# Nanobody swaps against a YceI-like protein

A lysine projects from one of the target's strands, and in the starting model it meets hydrophobic, aromatic and acidic side chains of the binder at once. The target is a lipid/polyisoprenoid-binding YceI-like domain-containing protein from Bacteroidota, and the binder is a 121-residue nanobody (VHH). All structures and binding outcomes here are computed predictions, not measurements.

Target sequence: MKKLLFSLLALAPISLFAQSNNWKLDNSHASVKFTVSHLAISEVEGKFKTFEGDFVATKPDFTDAQINFSVDVNSVDTDSEGRDKHLKGDDFFATDKYPKMTFKSTSFKKVNGKEYALEGNLTIRDVTKKVKFKVTGGSSIKDPWGNNRAGFKATTTIDRTQFNVSGGRPAVGADVEIVLNLEFVQAKA

Starting nanobody: EVQLVESGGRLVRTGGSLRLSCAASGFVFDIYRMGWFRQAPGKEREVVAAIGPVGSRTWHADFVKGRFTISRDNAKNTVYLQMNSLKPEDTAVYYCAAKDGWSKRFEYDYWGQGTQVTVSS

The predicted pose of the binder on its target:
């Protein structure tokens, strides 16, 4: 094996095994979705179509991960053009002033055999709050293209009014359920 | 490991008040629904009250409505049950339980060991 690596790829064994600590989001296998109540009798579901994410981790269990995530709020899609336009307005996201939501992790810890606690600073509009996500998954595999790949599901519930996303009260509930389904690919050095 | 530890159960007279606490660890408390259940000897366990992850949505069984109030403090990973106007019929072991707020199942995932509440005539 090493002899073949020296002949064709001009690779030292280290370069074949040189995996960076950087993990990049695979946007084609990722979703950012939310749910909020309407009139207390039904729910409105939506998603954000444009987002970016990465993390840096050195441990196989990812417990030292430093995670950054960014969502383009103009990409909101609730299957209603009128609602989407309203959500971009001043009493919701005010996307002309605040085009992005961001999350920067402060802690990623395994809390039992099934789940991790992800803590970090969530910024929506001009407000930053510490929030916690429940994260499941985190097993990595070698994918069909030869890359290390890890899948995660992250869930939380927030009070949107604490971020000044206050429109539509009381008909539209304050509690927002957020789910992310994510795949990350380990970058090559 | 996951732990739910109830406290505050004791003997009280009819008409008295108690506050139960449930300290939680080993899971992401902030995204779980919490509930109080009770079981009297020889009876089936029944739901007393429930509270959503943020704490803004609560539910109370009709037999305790107006007398019991569920609350939570996410900073302390604790859920509470304030019990007022206690009756002998409230005598039971009270259990704290946690359910992933995202689960479509109605079964609770984690349970405490219980705290005994006894209401004397």
């Amino acid at each position: 094996m090493k002899k073949l690596l020296f002949s064709l790829l001009a690779l030292a064994p280290i370069s074949l095994f040189a995996q960076s600590n950087n993990w990049k989001l695979d946007n084609s296998h990722a979703s950012v979705k939310f749910t909020v109540s309407h009139l207390a009798i039904s729910e409105v579901e939506g998603k954000f179509k444009t987002f970016e994410g990465d993390f840096v981790a050195t441990k196989p269990d990812f417990t030292d991960a430093q995670i950054n995530f960014s969502v383009d709020v103009n990409s909101v899609d609730t299957d209603s053009e009128g609602r989407d336009k309203h959500l971009k307005g001043d009493d919701f996201f005010a996307t002309d002033k605040y085009p992005k939501m961001t999350f920067k992790s402060t802690s990623f810890k395994k809390v039992n055999g099934k789940e991790y606690a992800l803590e970090g600073n969530l910024t929506i509009r001009d407000v930053t709050k510490k929030v916690k996500f429940k994260v499941t998954g985190g097993s990595s595999i070698k994918d069909p293209w030869g890359n290390n790949r890890a899948g995660f599901k992250a869930t939380t519930t927030i009070d949107r009014t604490q971020f000044n996303v206050s429109g539509g009260r009381p008909a539209v509930g304050a509690d927002v359920e957020i789910v992310l389904n994510l795949e990350f690919v380990q970058a090559k050095a | 490991e996951v732990q739910l530890v109830e406290s505050g159960g004791r003997l009280v007279r009819t008409g008295g008040s108690l506050r139960l606490s449930c300290a939680a660890s080993g899971f992401v408390f902030d995204i779980y629904r919490m509930g109080w259940f009770r079981q009297a000897p020889g009876k089936e366990r029944e739901v007393v009250a429930a509270i959503g992850p943020v704490g803004s949505r609560t539910w109370h069984a009709d037999f305790v409505k107006g007398r019991f109030t569920i609350s939570r403090d996410n900073a302390k990973n604790t859920v509470y049950l304030q019990m007022n106007s206690l009756k002998p019929e409230d005598t039971a072991v009270y259990y704290c339980a946690a359910k992933d707020g995202w689960s479509k199942r109605f079964e609770y995932d984690y349970w405490g060991q219980g705290t005994q509440v006894t209401v004397s005539s």

Numbering runs sequentially along each chain and follows no antibody scheme. Each mutant carries one swap in the binder and is compared with the parent, meaning the best design so far.

## F27->Y

After F27->Y, the binder is predicted to show a large loss in affinity relative to the parent. F27, in CDR1, only grazes target V111, N112 and E115. The added hydroxyl may be hard to accommodate within the loop, but the mutant has no reliable pose to confirm this.

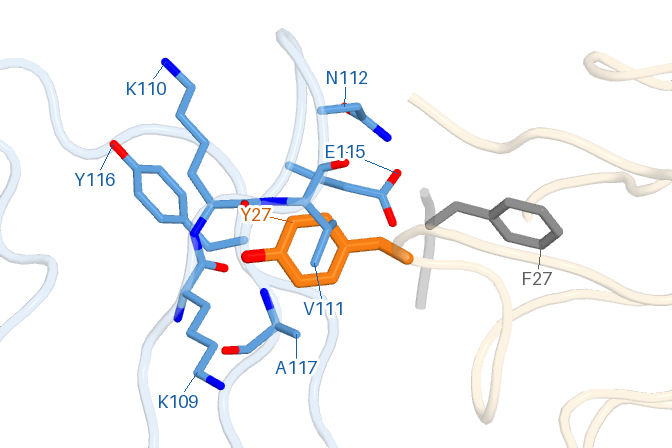
F27->Y laid onto the parent's pose, with the old side chain gray, the new one orange, and target residues including V111, N112 and E115 blue. In every panel, a dashed line is a polar contact in that particular model; the discussion ignores those that don't recur across predictions.

## G26->L

For G26->L, the predicted binding verdict is strongly unfavorable. In the parent, the backbone of this CDR1 glycine hydrogen-bonds to target N112. The mutant cannot be placed with confidence, perhaps because a side chain crowds that close approach.

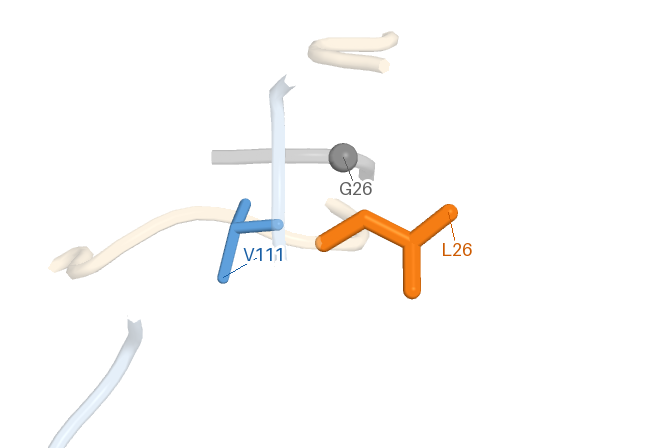
G26->L beside target V111.

## G26->I

Against the parent, the G26->I mutant loses heavily on modelled affinity. No dependable pose remains to show the backbone bond to target N112. Isoleucine branches next to the backbone and restricts its angles, so it may exclude a loop shape that glycine allows.

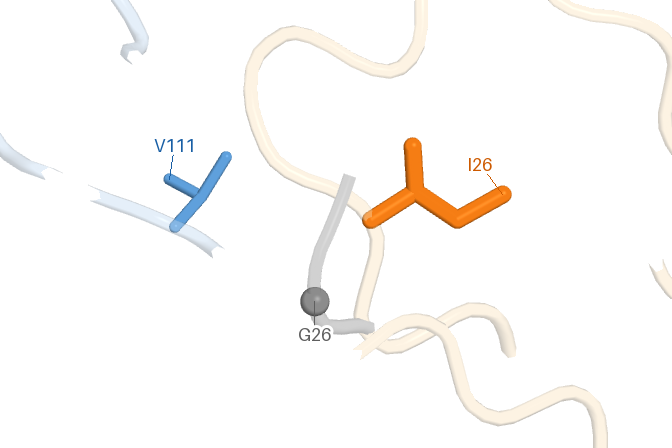
G26->I laid onto the parent's pose, with target V111.

## G26->F

With G26->F, the binder is expected to fall far below the parent in affinity, and its position on the target becomes uncertain. An aromatic ring fails as the aliphatic side chains do, which suggests that the contact with target N112 depends on glycine's small size or flexibility.

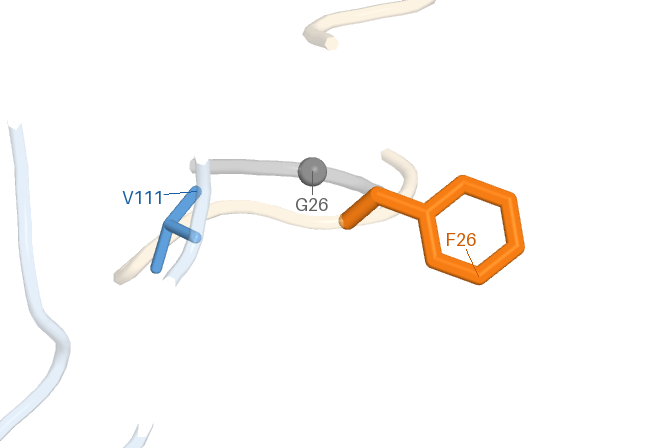
G26->F beside target V111.

## D100->N

Looking at D100->N, the computed binding verdict is unfavorable. D100, in CDR3, forms a salt bridge with target K134, the lysine described above, whereas the mutant yields no trustworthy pose. Asparagine has nearly the same shape as aspartate, so the missing charge is the likely cause.

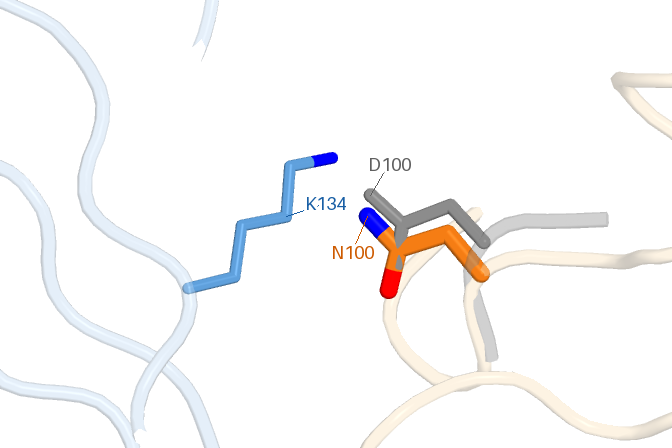
D100->N with target K134.

## V28->K

The V28->K mutant loses to the parent by a wide margin in predicted affinity. V28, in CDR1, rests against target E115, A117 and K134, and its backbone hydrogen-bonds to E115. The mutant's binding mode is unresolved, but a long, positive side chain plausibly fits poorly in a snug spot beside the target's own lysine.

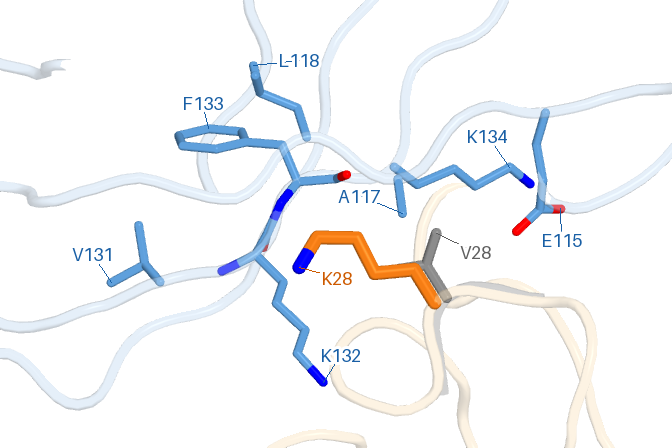
V28->K laid onto the parent's pose, with target E115, A117, K132 and K134.

## V54->T

After V54->T, modelled affinity is about level with the parent's. V54, in CDR2, lies against target T157 and D175. Threonine keeps those contacts, reaches target I158 and D159, and hydrogen-bonds to D175, while binder P53 settles against T157. The cost of taking a hydroxyl out of water may cancel these gains, and the parent keeps valine.

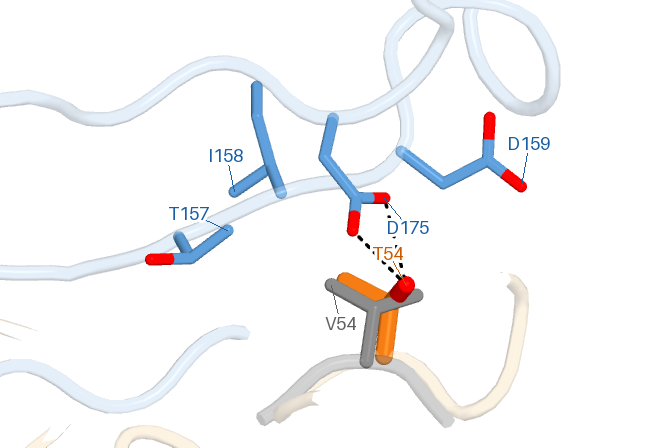
V54->T with target T157, I158, D159 and D175.

## S56->R

For S56->R, the predicted binding verdict is neutral. S56, in CDR2, hydrogen-bonds to target D175. Arginine forms salt bridges with target D159 and D175 and leans on A174 and D175, but it also comes close to target R169. Repulsion there may offset the new attraction, and the swap is not carried forward.

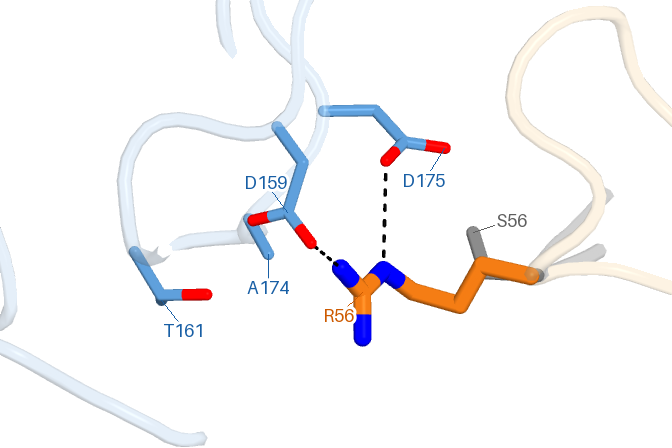
S56->R with target D159, T161, A174 and D175.

## F27->M

Against the parent, the F27->M mutant roughly ties on computed affinity. Methionine brushes target V111, N112 and E115 as lightly as phenylalanine does. Taken with the tyrosine result, this suggests that position 27 suits a nonpolar side chain, aromatic or not. F27 stays.

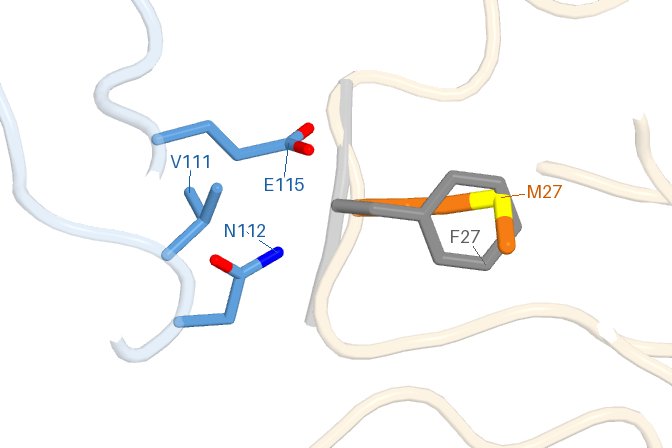
F27->M with target V111, N112 and E115.

## P53->M

After P53->M, the binder is predicted to lose affinity relative to the parent. P53, in CDR2, makes only glancing contact with target T157, and the mutant has no reliable placement. So light a contact hardly explains the loss; proline may instead help hold the loop's shape.

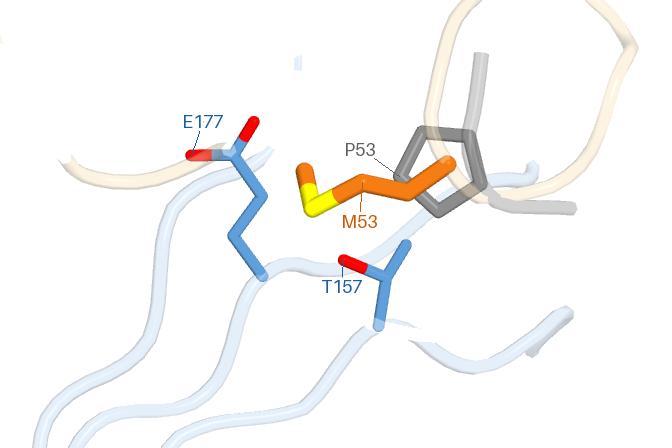
P53->M with target T157 and E177.

## I31->V

Looking at I31->V, the modelled binding verdict is favorable. This CDR1 position sits against target K134 and T156 both before and after the swap, so the contacts do not explain the gain. Valine is one carbon smaller and may simply fit more easily. This mutant becomes the parent.

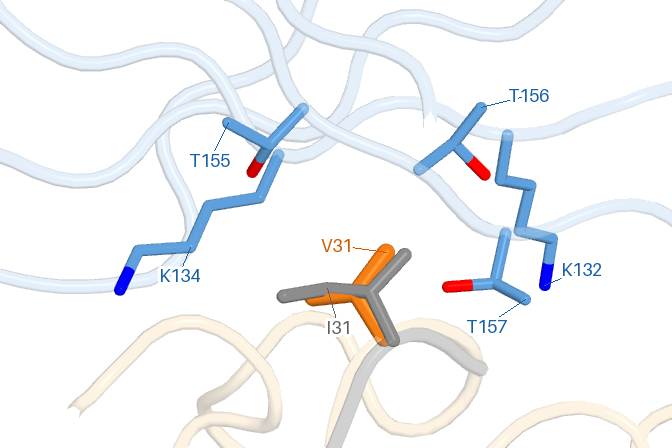
I31->V with target K134, T156 and their neighbors.

## S56->N

Against the parent, which now carries V31, the S56->N mutant wins on predicted affinity. Serine hydrogen-bonds only to target D175, whereas asparagine bonds to D159 as well and rests against D175. Its amide seems long enough to span the acidic pair without bringing a positive charge near target R169, as arginine does. N56 joins V31 in the parent.

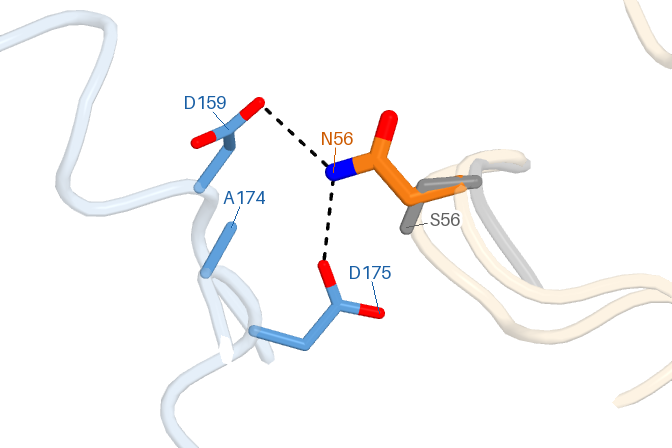
S56->N with target D159, A174 and D175.

## N56->D

With N56->D, the binder shows a steep drop in computed affinity from the parent. The hydrogen bonds to target D159 and D175 give way to a negative charge close to both. Aspartate matches asparagine in size but lacks its donor group, so lost bonding and repulsion probably act together.

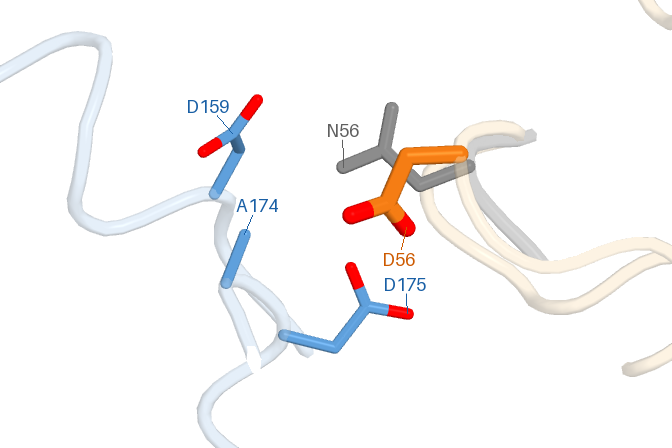
N56->D with target D159, A174 and D175.

## V28->I

For V28->I, the expected effect on binding is unfavorable. Isoleucine still touches target E115, A117 and K134, and adds V111. However, its backbone bond to E115 is gone, as is the hydrogen bond from binder Y32 to target K134. The extra bulk may nudge CDR1 away from its polar partners.

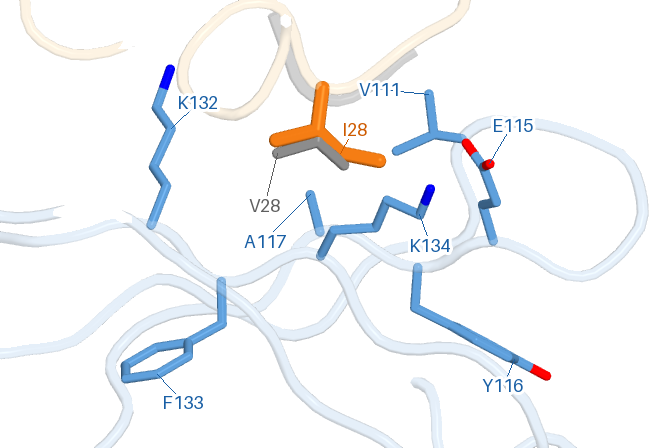
V28->I with target V111, E115, A117 and K134.

## V31->Q

The V31->Q mutant trails the parent badly in predicted affinity. Valine nestles against target K134 and T156, while glutamine leaves the complex without a dependable pose. With valine ahead of isoleucine and glutamine far behind, the position appears to prefer a compact, nonpolar side chain.

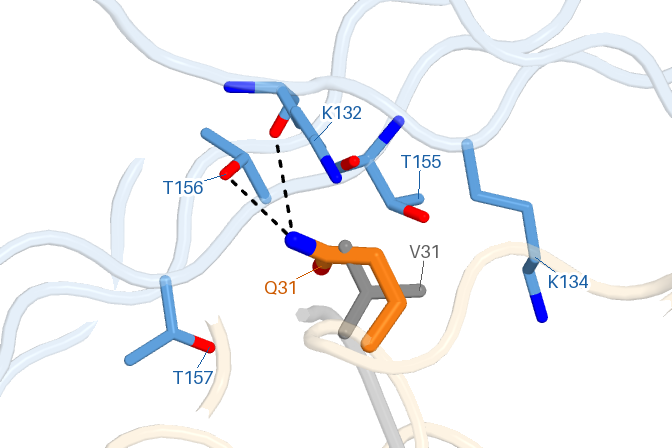
V31->Q with target K132, K134 and T156.

## D100->S

After D100->S, the binder is predicted to bind far more weakly than the parent. The salt bridge to target K134 becomes a hydrogen bond. Binder Y32 gains packing against K134, while binder W102 loses its contact with target V179. As with asparagine, a neutral polar group seems unable to stand in for the charge.

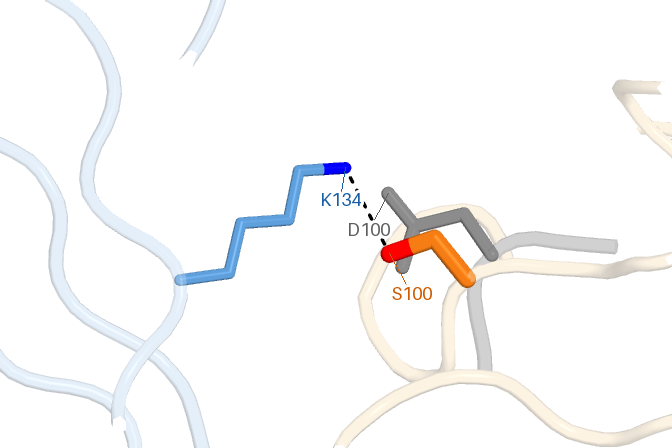
D100->S with target K134.

## G101->Y

Looking at G101->Y, the computed binding verdict is strongly unfavorable. Neither glycine nor tyrosine makes lasting contact with the target at this CDR3 position, so direct contacts offer no explanation. Glycine may permit the turn that positions its binder neighbors, D100 and W102.

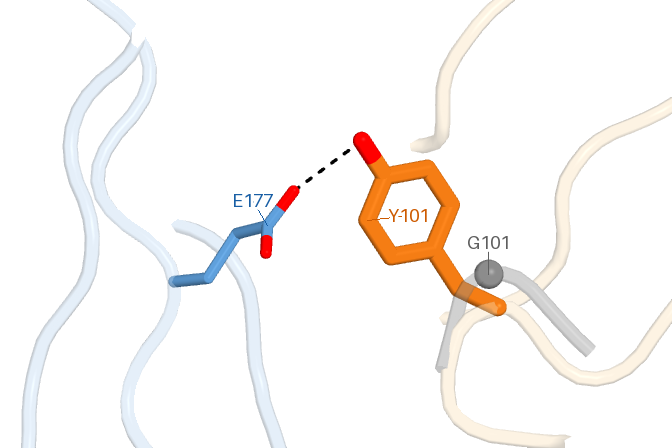
G101->Y with target E177.

## W102->L

Against the parent, the W102->L mutant wins on modelled affinity. In the parent, this CDR3 tryptophan lies on target T155 and V179. Leucine keeps T155 and trades V179 for E177, and binder K104 gains a salt bridge with target E43. The smaller side chain may let CDR3 settle differently, though the effects of the packing and the new bridge cannot be separated. The swap is kept.

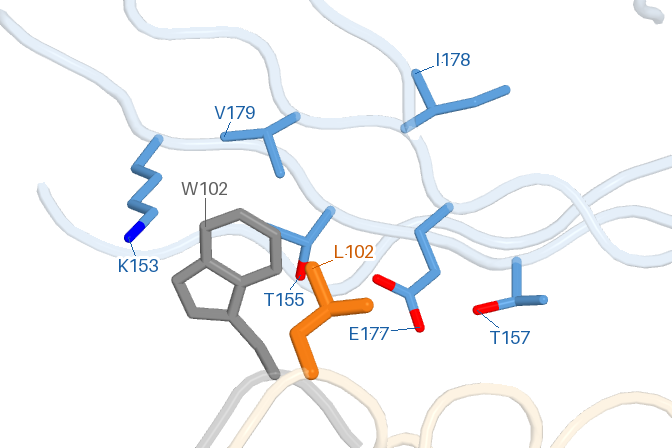
W102->L with target T155, E177 and V179.

## I31->V/S56->N/W102->L

The best design of the series carries I31->V/S56->N/W102->L. It is predicted to bind far better than the starting nanobody, and its interface is modelled with confidence.

Final nanobody: EVQLVESGGRLVRTGGSLRLSCAASGFVFDVYRMGWFRQAPGKEREVVAAIGPVGNRTWHADFVKGRFTISRDNAKNTVYLQMNSLKPEDTAVYYCAAKDGLSKRFEYDYWGQGTQVTVSS

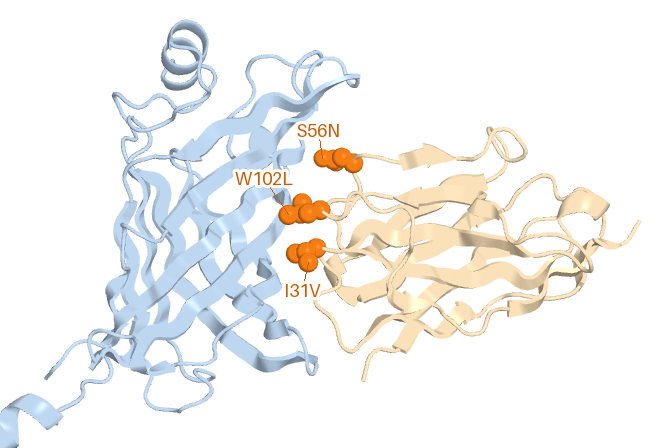
The whole final complex, with the target pale blue, the binder pale orange, and the side chains changed by I31->V/S56->N/W102->L as orange spheres.

## What this target wants from a binder

The site is made almost entirely of strands, and the predictions favor a binder that surrounds target K134. Binder V28 and V31 pack against it, Y32 hydrogen-bonds to it and to target E115, and D100 supplies the opposite charge. Valine is the best residue tried at both 28 and 31, and both neutral replacements for D100 lower predicted affinity. CDR1 also holds target N112 and E115 through the backbones of G26 and V28, and target K132 through a salt bridge from D30. No swap tests D30 or Y32.

In CDR2, the predictions favor a neutral hydrogen-bond donor at position 56, facing target D159 and D175. Asparagine does best, arginine only matches serine, and aspartate is strongly disfavored. Binder P53, V54 and R57 provide packing around target T157 and D175, with threonine tolerated at 54. In CDR3, leucine is preferred to tryptophan at 102, where it lies on target T155 and E177 while binder K104 pairs with target E43.

The models argue against bulky replacements for binder G26 and G101, methionine at 53, and tyrosine at 27, where phenylalanine or methionine serves. Several of these positions make little or no contact with the target and probably matter through loop shape. Overall, the predictions favor compact side chains and well-matched polar partners, on loops that keep these glycines and the proline.